The target is the bacterial nucleoid-associated protein UY92_C0014G0096.

Target sequence: MFNKLKQFKDLRDQAKELQSKLAEETVTVKTAGDKVILTLDGNLTLTALAIDDDLLSPDKKTKLQEAIKEAHADALKKIQRIMAMKMKEMGGLPNIPGLS

Starting antibody Fv, with the heavy and light chains each numbered sequentially: VH: QVQLQQSDAELVKPGASVKISCKASGYTFRDNFMHWAKQKPEQGLEWIGYIITDVGYTKYNEKFKGKATLTADKSSSTAYMQLNSLTSEDSAVYFCKRNRIGHWGQGTTLTVSS VL: DIQMTQSPASLSVSVGETVTITCRASENIGNELAWYQQKQGKSPQLLVYAADILKDGVPSRFSGSGSGTQYSLKINSLQSEDFGSYYCQHQGIDHYTFGGGTRLEIK

Backbone model:
């Protein structure tokens, strides 16, 4: 019982450390010919979304939606690289007993 | 280690312009925010604006539009804030800060004196 | 434009006391709020972000709470190193408005 409590505490401490390291990082992507600029932080918070006025009319709705979807997907790929780098700096992934 | 090193204190006359620098190290400079804030002892902290470095997108507090201009130079990992048409109301400490949740520079004291 | 009203403007308290500082937004800010500590002559330091998430390395005697338009920073069992100024900040997508600040002084 005490060994399992220590393992849970160690995992939670590692997750908080990773969350803290990721909170300071950002990725920015551009889509729709630089008319959409989107920024996510390392904990997946949207921190900037700039939209060119050319995309703010009813006939551009689908193009804008697709540009945001693409930018978000691209930002997630870049965040995966940052997460992997931060985990490597910490000596690897958190080890979760019974889940690995 | 992330570090933001700001330029030295400035003593200037009313009507002049000044350019404050913020040199970054310890992280990848491009596509990060550089925020700027003003602090007067009696009035606390005010957000001036940010630049997303490399991309060059800027957002300003309306109060500082026309007063402040934010730029960045990727090759030197340095962000800049230019303040124009200085008055005594611009005397303050100015800080740079990386991202929403990140390190602060040490501050640059600007004194505008006649 | 969102207004942030922080209170009190100053407090005079003793080591060991519990302190609560409040910040009121002019509209719902969806927990997009940070708390900073600033010691004399130093840069601000982040304590809390997203209303209630403690920055790694900040002592557990600090806690943030609130939702909607009302937010608080609580300091339990005040220590001598906690004296200084405290600021809230709304961290919205296009707005980064500071509260007026709270000076916390030793009694």
């Amino acid at each position: 019982m005490f060994n399992k409590l220590k393992q849970f505490k160690d995992l939670r401490d590692q997750a908080k450390e990773l969350q803290s390291k990721l909170a300071e990082e950002t990725v920015t992507v551009k889509t729709a010919g630089d008319k959409v600029i989107l920024t996510l932080d390392g904990n997946l918070t949207l921190t900037a979304l700039a939209i060119d006025d050319d995309l703010l009319s009813p006939d551009k709705k689908t193009k804008l939606q697709e540009a945001i979807k693409e930018a978000h997907a691209d930002a997630l790929k870049k965040i995966q690289r940052i997460m992997a780098m931060k985990m490597k700096e910490m000596g690897g992934l958190p080890n979760i007993p019974g889940l690995s | 280690q992330v570090q933001l090193q700001q330029s030295d204190a400035e003593l200037v006359k009313p009507g002049a312009s000044v350019k404050i620098s913020c040199k970054a190290s310890g992280y990848t400079f491009r596509d990060n925010f550089m925020h700027w804030a003003k602090q007067k002892p009696e009035q606390g902290l005010e957000w001036i604006g940010y630049i997303i470095t490399d991309v060059g997108y800027t957002k300003y507090n309306e109060k500082f539009k026309g007063k402040a201009t934010l730029t960045a130079d990727k090759s030197s990992s340095t962000a800049y804030m230019q303040l124009n048409s200085l008055t005594s109301e611009d005397s303050a400490v100015y800080f740079c800060k990386r991202n929403r949740i990140g390190h602060w520079g040490q501050g640059t004291t600007l004194t505008v004196s006649s | 434009d969102i207004q942030m009203t922080q209170s009190p403007a100053s407090l005079s308290v003793s080591v060991g006391e519990t302190v609560t500082i409040t910040c009121r937004a002019s509209e719902n800010i969806g927990n997009e709020l940070a708390w900073y500590q600033q010691k004399q002559g130093k840069s601000p330091q982040l304590l809390v972000y997203a209303a209630d998430i403690l920055k790694d390395g900040v002592p557990s005697r600090f806690s943030g709470s609130g939702s909607g338009t009302q937010y608080s920073l609580k300091i339990n069992s005040l220590q001598s190193e906690d004296f200084g100024s405290y600021y809230c900040q709304h961290q919205g997508i296009d707005h980064y408005t500071f509260g007026g600040g709270t000076r916390l002084e030793i009694k």

All the structures and binding effects described here come from computer prediction rather than from measurements at the bench.

## Mutant 1: heavy Ile101Ala

Heavy Ile101, in CDR-H3, rests against Ala23 on a target helix. With Ile101Ala, the predicted hold of the binder on the target tightens, and this mutant replaces the starting design as the reference.

The alanine touches both target Ala23 and Glu24. Heavy Arg98 gains a hydrogen bond to the Glu24 backbone, while light Asp56 gains a backbone hydrogen bond with target Ser20 and a salt bridge to Lys21. The smaller side chain probably lets both chains settle closer to the helix.

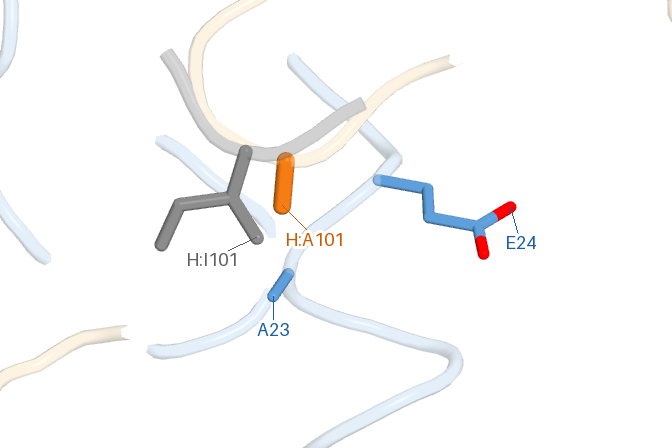
Heavy Ile101Ala beside target Ala23 and Glu24, with the old side chain in gray, the new one in orange and target residues in blue. Throughout, dashed lines are the polar contacts of just the one model drawn; the discussion ignores those that don't recur across predictions.

## Mutant 2: heavy Asp31Leu + light Ile53Phe

Heavy Asp31, in CDR-H1, makes backbone hydrogen bonds with Thr26 and Thr28 on a target strand. Light Ile53, in CDR-L2, lies against target Gln19. With Asp31Leu + Ile53Phe, the binder is predicted to bind much less tightly, so the reference stays.

No reliable binding arrangement emerges. Both mutations put larger hydrophobic groups next to polar target residues, and either could be responsible.

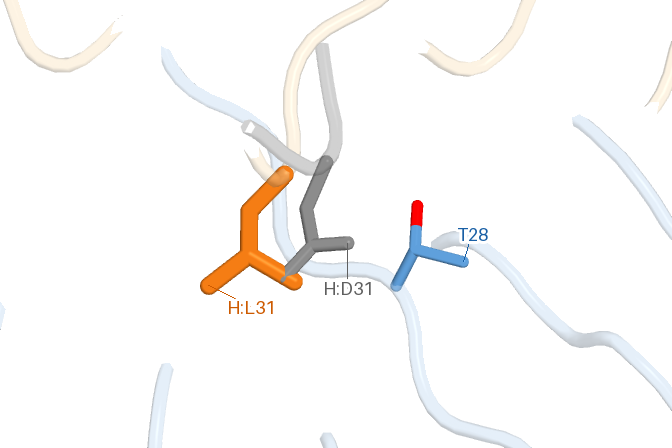
Heavy Asp31Leu near target Thr28, with the mutant laid onto the reference pose.

## Mutant 3: heavy Ile52Arg

Heavy Ile52, in CDR-H2, leans on target Thr28. The Ile52Arg mutant's modelled grip is far looser than before, and isoleucine stays.

The complex cannot be placed with any certainty. A long, charged arginine is probably hard to fit against these strands, where target Ile37 is hydrophobic and Lys30 is already positive.

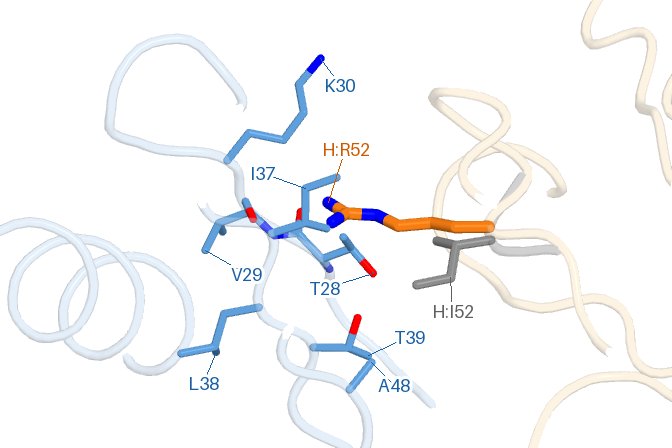
Heavy Ile52Arg laid onto the reference pose, among target residues including Thr28, Lys30, Ile37 and Thr39.

## Mutant 4: heavy Ala101Arg

In the reference, heavy Ala101 touches target Ala23 and Glu24. Here Ala101Arg lowers predicted binding and is set aside.

The binder docks differently, and the arginine finds no lasting partner. Pairing with Glu24 might have looked plausible, but the position seems to have too little room for so long a side chain.

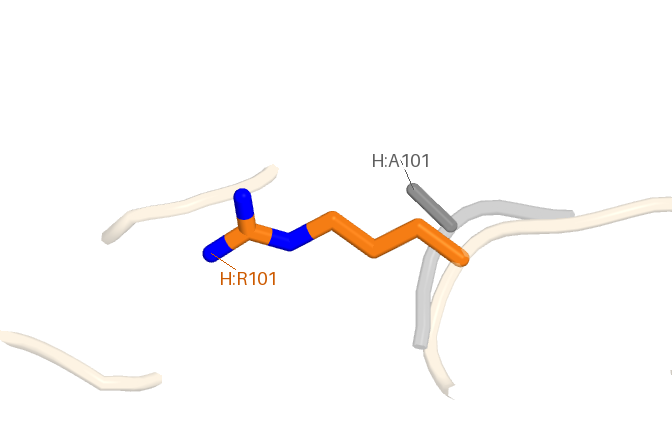
Heavy Ala101Arg with the reference overlaid on the mutant, and no target residue close enough to draw.

## Mutant 5: heavy Ala101Ile + Gly102Ala

This mutant restores the original isoleucine beside target Ala23 and Glu24, and adds a methyl group at heavy Gly102, which has no consistent target contact. The result is a predicted loss of affinity, leaving the reference unchanged.

Ile101 touches only Ala23, Ala102 stays off the target, and heavy Asp31 loses its backbone hydrogen bond with target Thr28. This fits a preference for a small residue at 101, although Gly102Ala may contribute.

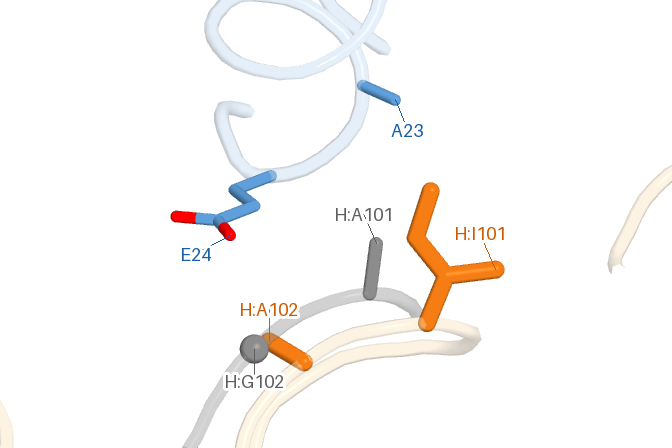
Heavy Ala101Ile + Gly102Ala beside target Ala23 and Glu24.

## Mutant 6: light Asp52Ala + Asp56Thr

Light Asp52 makes no regular contact with the target. Light Asp56 has its backbone hydrogen bond with target Ser20 and its salt bridge to Lys21, but also sits near the like-charged Glu17. With Asp52Ala + Asp56Thr, the computed hold loosens sharply, and both aspartates are kept.

The prediction yields no trustworthy complex. Losing the Lys21 salt bridge may cost more than is gained by easing repulsion from Glu17, though the effect of Asp52Ala cannot be separated out.

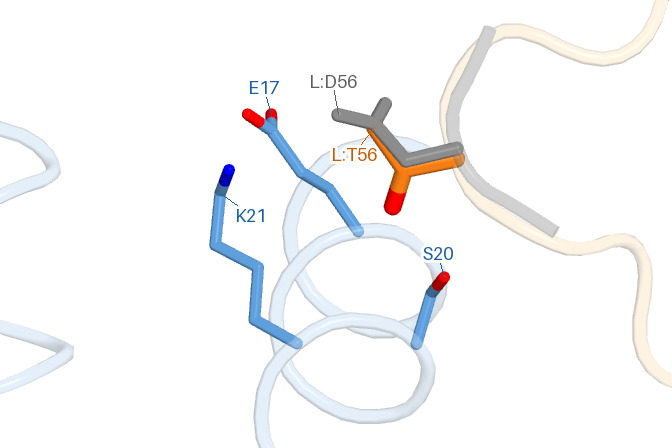
Light Asp56Thr laid onto the reference pose, near target Glu17, Ser20 and Lys21.

## Mutant 7: heavy Asn32Arg

Heavy Asn32, in CDR-H1, just grazes target Thr26. With Asn32Arg, the binder is expected to bind far less tightly, and the mutation is dropped.

There is no dependable pose to inspect. So light a contact does not explain the loss by itself, but arginine may crowd the loop where it meets the target strand.

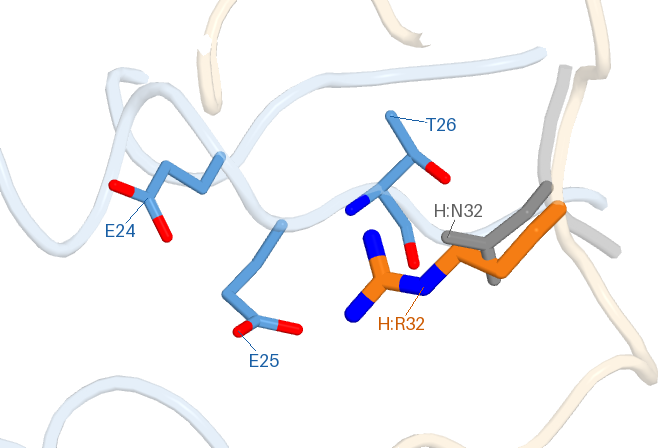
Heavy Asn32Arg laid onto the reference pose, near target Glu24, Glu25 and Thr26.

## Mutant 8: heavy Phe33Leu + light Ile93Leu

Heavy Phe33 spreads over target Thr26, Thr39, Thr47 and Ala48. Light Ile93, in CDR-L3, meets target Leu46, Ala48 and Leu49. The Phe33Leu + Ile93Leu mutant's predicted grip is tighter than before, making it the new reference.

Leu33 keeps only the Thr39 contact, and Leu93 trades Leu49 for Thr47. Heavy Asn99 gains a hydrogen bond to target Thr26, while heavy Asp31 no longer nestles against Thr28. Removing the ring may give Asn99 better access to Thr26, but neither mutation can be credited alone.

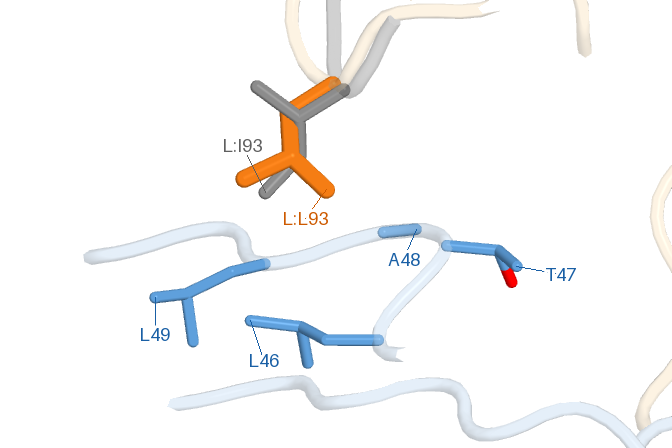
Light Ile93Leu beside target Leu46, Thr47, Ala48 and Leu49.

## Mutant 9: heavy Ile52Ala

Heavy Ile52 still rests on target Thr28. Here Ile52Ala greatly lowers predicted binding, so the reference stands.

Alanine only brushes Thr28. Light Tyr96 gains a hydrogen bond to the backbone of target Thr47, and light Tyr49 loses one to target Asp41. Taken with the arginine result, this suggests that position 52 needs a medium-sized hydrophobic group to fill the space over the strands.

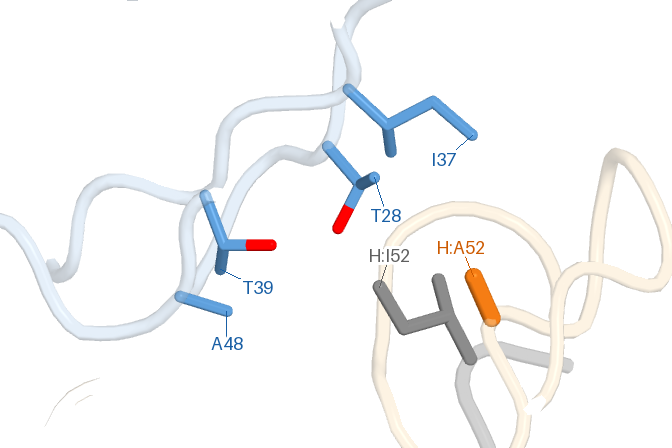
Heavy Ile52Ala near target Thr28, Ile37, Thr39 and Ala48.

## Mutant 10: heavy Arg30Thr + light Ile53Lys

Heavy Arg30 has no stable partner on the target, and light Ile53 lies against target Gln19. Arg30Thr + Ile53Lys brings a predicted gain in affinity, and both mutations enter the reference.

Thr30 makes faint contact with target Thr28, and Lys53 keeps the Gln19 contact. Heavy Asp31 now touches target Val27, heavy Tyr50 reaches Ala48, and heavy Ile52 shifts from Thr28 to Ile37. Light Tyr49 loses its hydrogen bond to target Asp41. A shorter residue at heavy 30 may let the loops seat better, or lysine may suit the polar surroundings of Gln19.

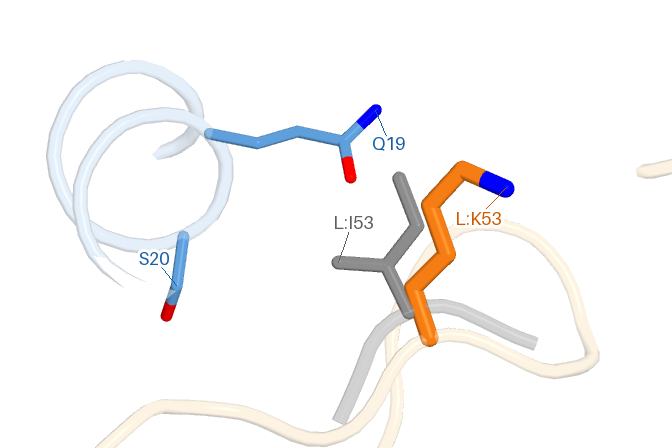
Light Ile53Lys beside target Gln19 and Ser20.

## Mutant 11: heavy Asp31Lys

Heavy Asp31 now makes backbone hydrogen bonds with target Thr26 and Thr28, touches Val27 and forms a salt bridge with Lys78. With Asp31Lys, the modelled hold loosens dramatically, and aspartate is retained.

The binder moves to another pose, where the lysine only skims target Arg81, Met85 and Lys88. Reversing the charge probably turns attraction to Lys78 into repulsion, and the longer side chain may also fit poorly.

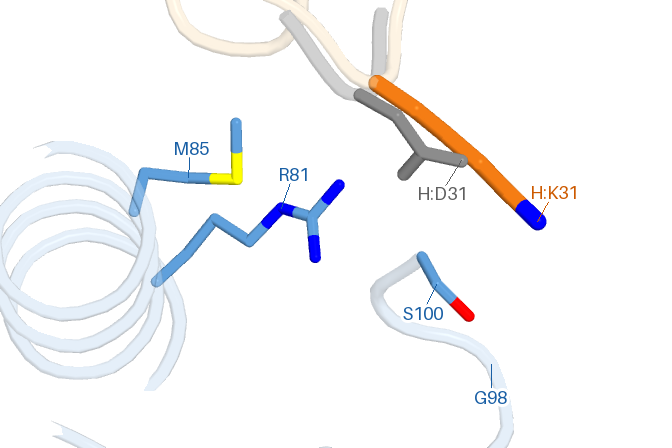
Heavy Asp31Lys near target Arg81 and Met85, with the reference overlaid on the mutant.

## Mutant 12: heavy Asp31Glu + Ala101Met

This pair lengthens heavy Asp31, the partner of target Thr26, Thr28 and Lys78, while keeping its charge. It also enlarges heavy Ala101, which sits against target Ala23. With Asp31Glu + Ala101Met, the binder is predicted to bind much less tightly, and neither mutation is kept.

In the altered pose, Glu31 forms a salt bridge with target Arg81 and a backbone hydrogen bond with Lys88, while Met101 has no steady partner. Bulk at 101 could be enough to explain this, so glutamate's own effect remains open.

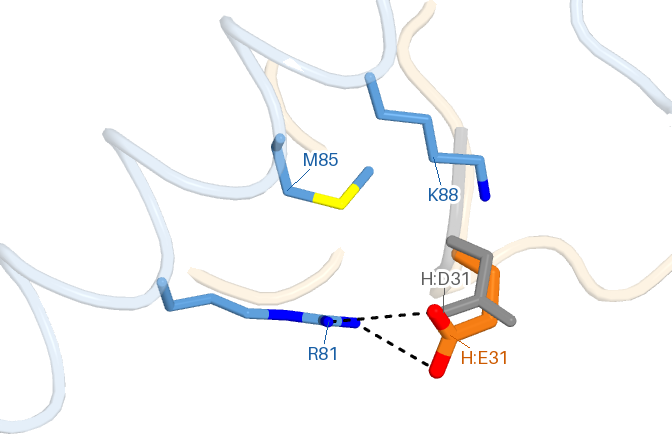
Heavy Asp31Glu near target Arg81, Met85 and Lys88, with the reference overlaid on the mutant.

## Mutant 13: light Gly30Asn

Light Gly30, in CDR-L1, does not consistently reach the target. The Gly30Asn mutant's predicted grip is about the same as before, and the reference keeps glycine.

Asparagine also stays clear of the target, which is probably why it matters so little.

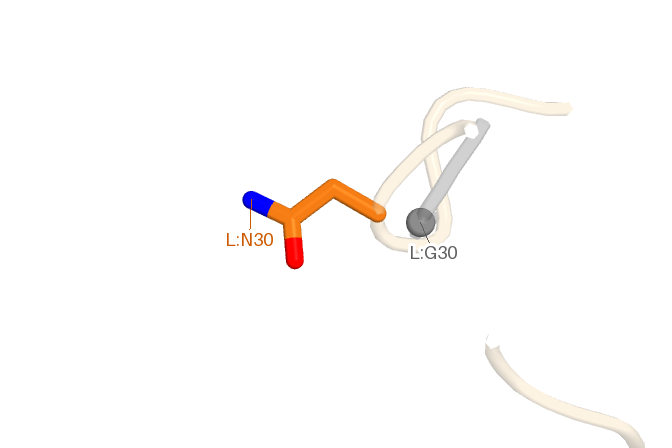
Light Gly30Asn, with no target residue close enough to draw.

## Mutant 14: heavy Asp54Glu + Val55Ala

In CDR-H2, heavy Asp54 lies against target Lys30 and forms a salt bridge with it, while heavy Val55 touches Lys30 and Ile37. Here Asp54Glu + Val55Ala keeps predicted binding roughly steady, and the reference is unchanged.

Glu54 preserves the salt bridge. Ala55 touches only Ile37, and heavy Tyr50 loses contact with target Ala48. The flexible lysine can probably accommodate either acid, and the lost contacts seem to cost little in this pairing.

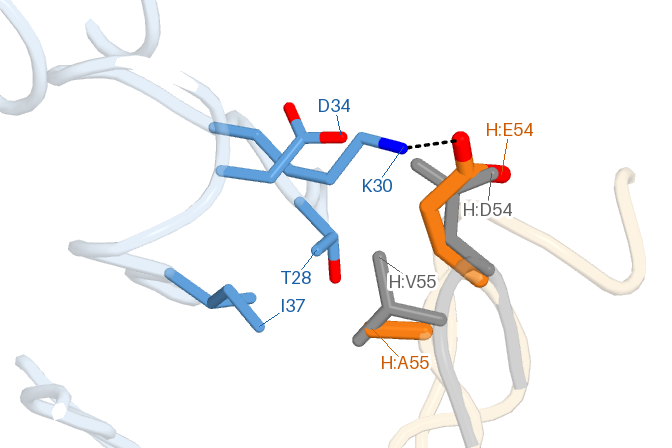
Heavy Asp54Glu + Val55Ala near target Thr28, Lys30, Asp34 and Ile37.

## Mutant 15: light His95Thr

Light His95, in CDR-L3, has no persistent target contact. His95Thr gives a large predicted loss of affinity and is not carried forward.

The binder adopts a different pose, with threonine also off the target. Direct contacts do not explain the loss, though histidine may support the loop that presents light Leu93.

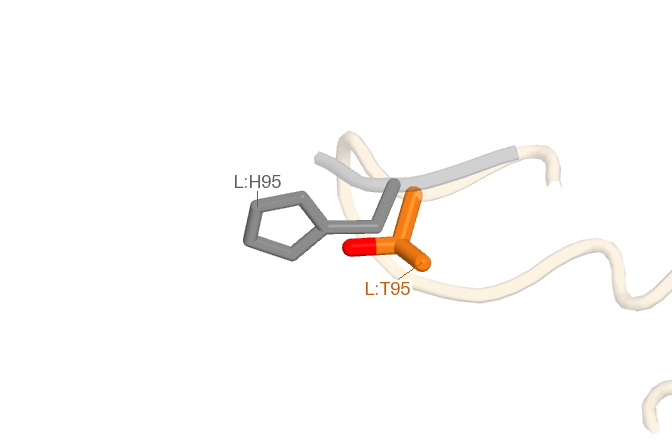
Light His95Thr with the reference overlaid on the mutant, and no target residue close enough to draw.

## The resulting design

The best design overall is mutant 10, carrying heavy Arg30Thr + Phe33Leu + Ile101Ala and light Ile53Lys + Ile93Leu. It is predicted to bind far better than the starting antibody, and its interface is modelled with confidence.

Final sequence: VH: QVQLQQSDAELVKPGASVKISCKASGYTFTDNLMHWAKQKPEQGLEWIGYIITDVGYTKYNEKFKGKATLTADKSSSTAYMQLNSLTSEDSAVYFCKRNRAGHWGQGTTLTVSS VL: DIQMTQSPASLSVSVGETVTITCRASENIGNELAWYQQKQGKSPQLLVYAADKLKDGVPSRFSGSGSGTQYSLKINSLQSEDFGSYYCQHQGLDHYTFGGGTRLEIK

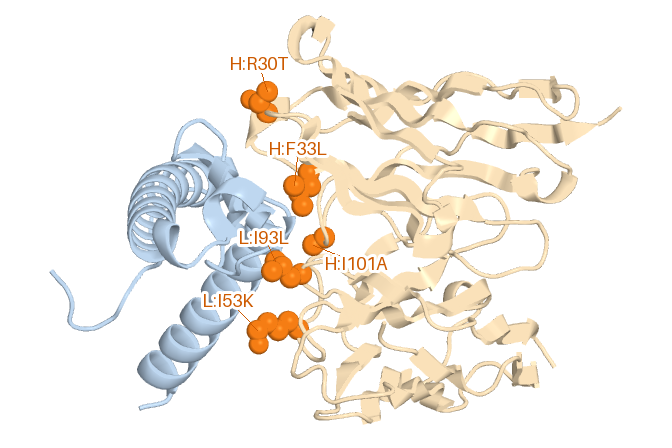
The whole final complex, with the target in pale blue, the binder in pale orange and side chains that differ from the start as orange spheres.

## What this target wants

On the target's strands, the predictions favor moderately sized hydrophobic side chains: heavy Ile52 against Ile37, heavy Leu33 against Thr39 and Ala48, and light Leu93 against Leu46, Thr47 and Ala48. The two leucines are supported only as a pair, as are heavy Thr30 and light Lys53. Heavy Asn32 and Asn99 supply hydrogen bonds to target Thr26.

Along the target helix, they favor a small alanine at heavy 101 against Ala23, with light Tyr49 lying over Gln19, Ser20 and Ala23. Complementary charges complete the modelled interface: heavy Asp31 with target Lys78, an acid at heavy 54 with Lys30, heavy Arg98 with Glu25, light Lys55 with Glu24, and light Asp56 with Lys21.

The predictions argue against bulk at heavy 101, arginine at heavy 32 or 52, alanine at heavy 52, lysine at heavy 31, and removing light Asp52 and Asp56 together. They also favor keeping light His95, even though it makes no steady contact with the target.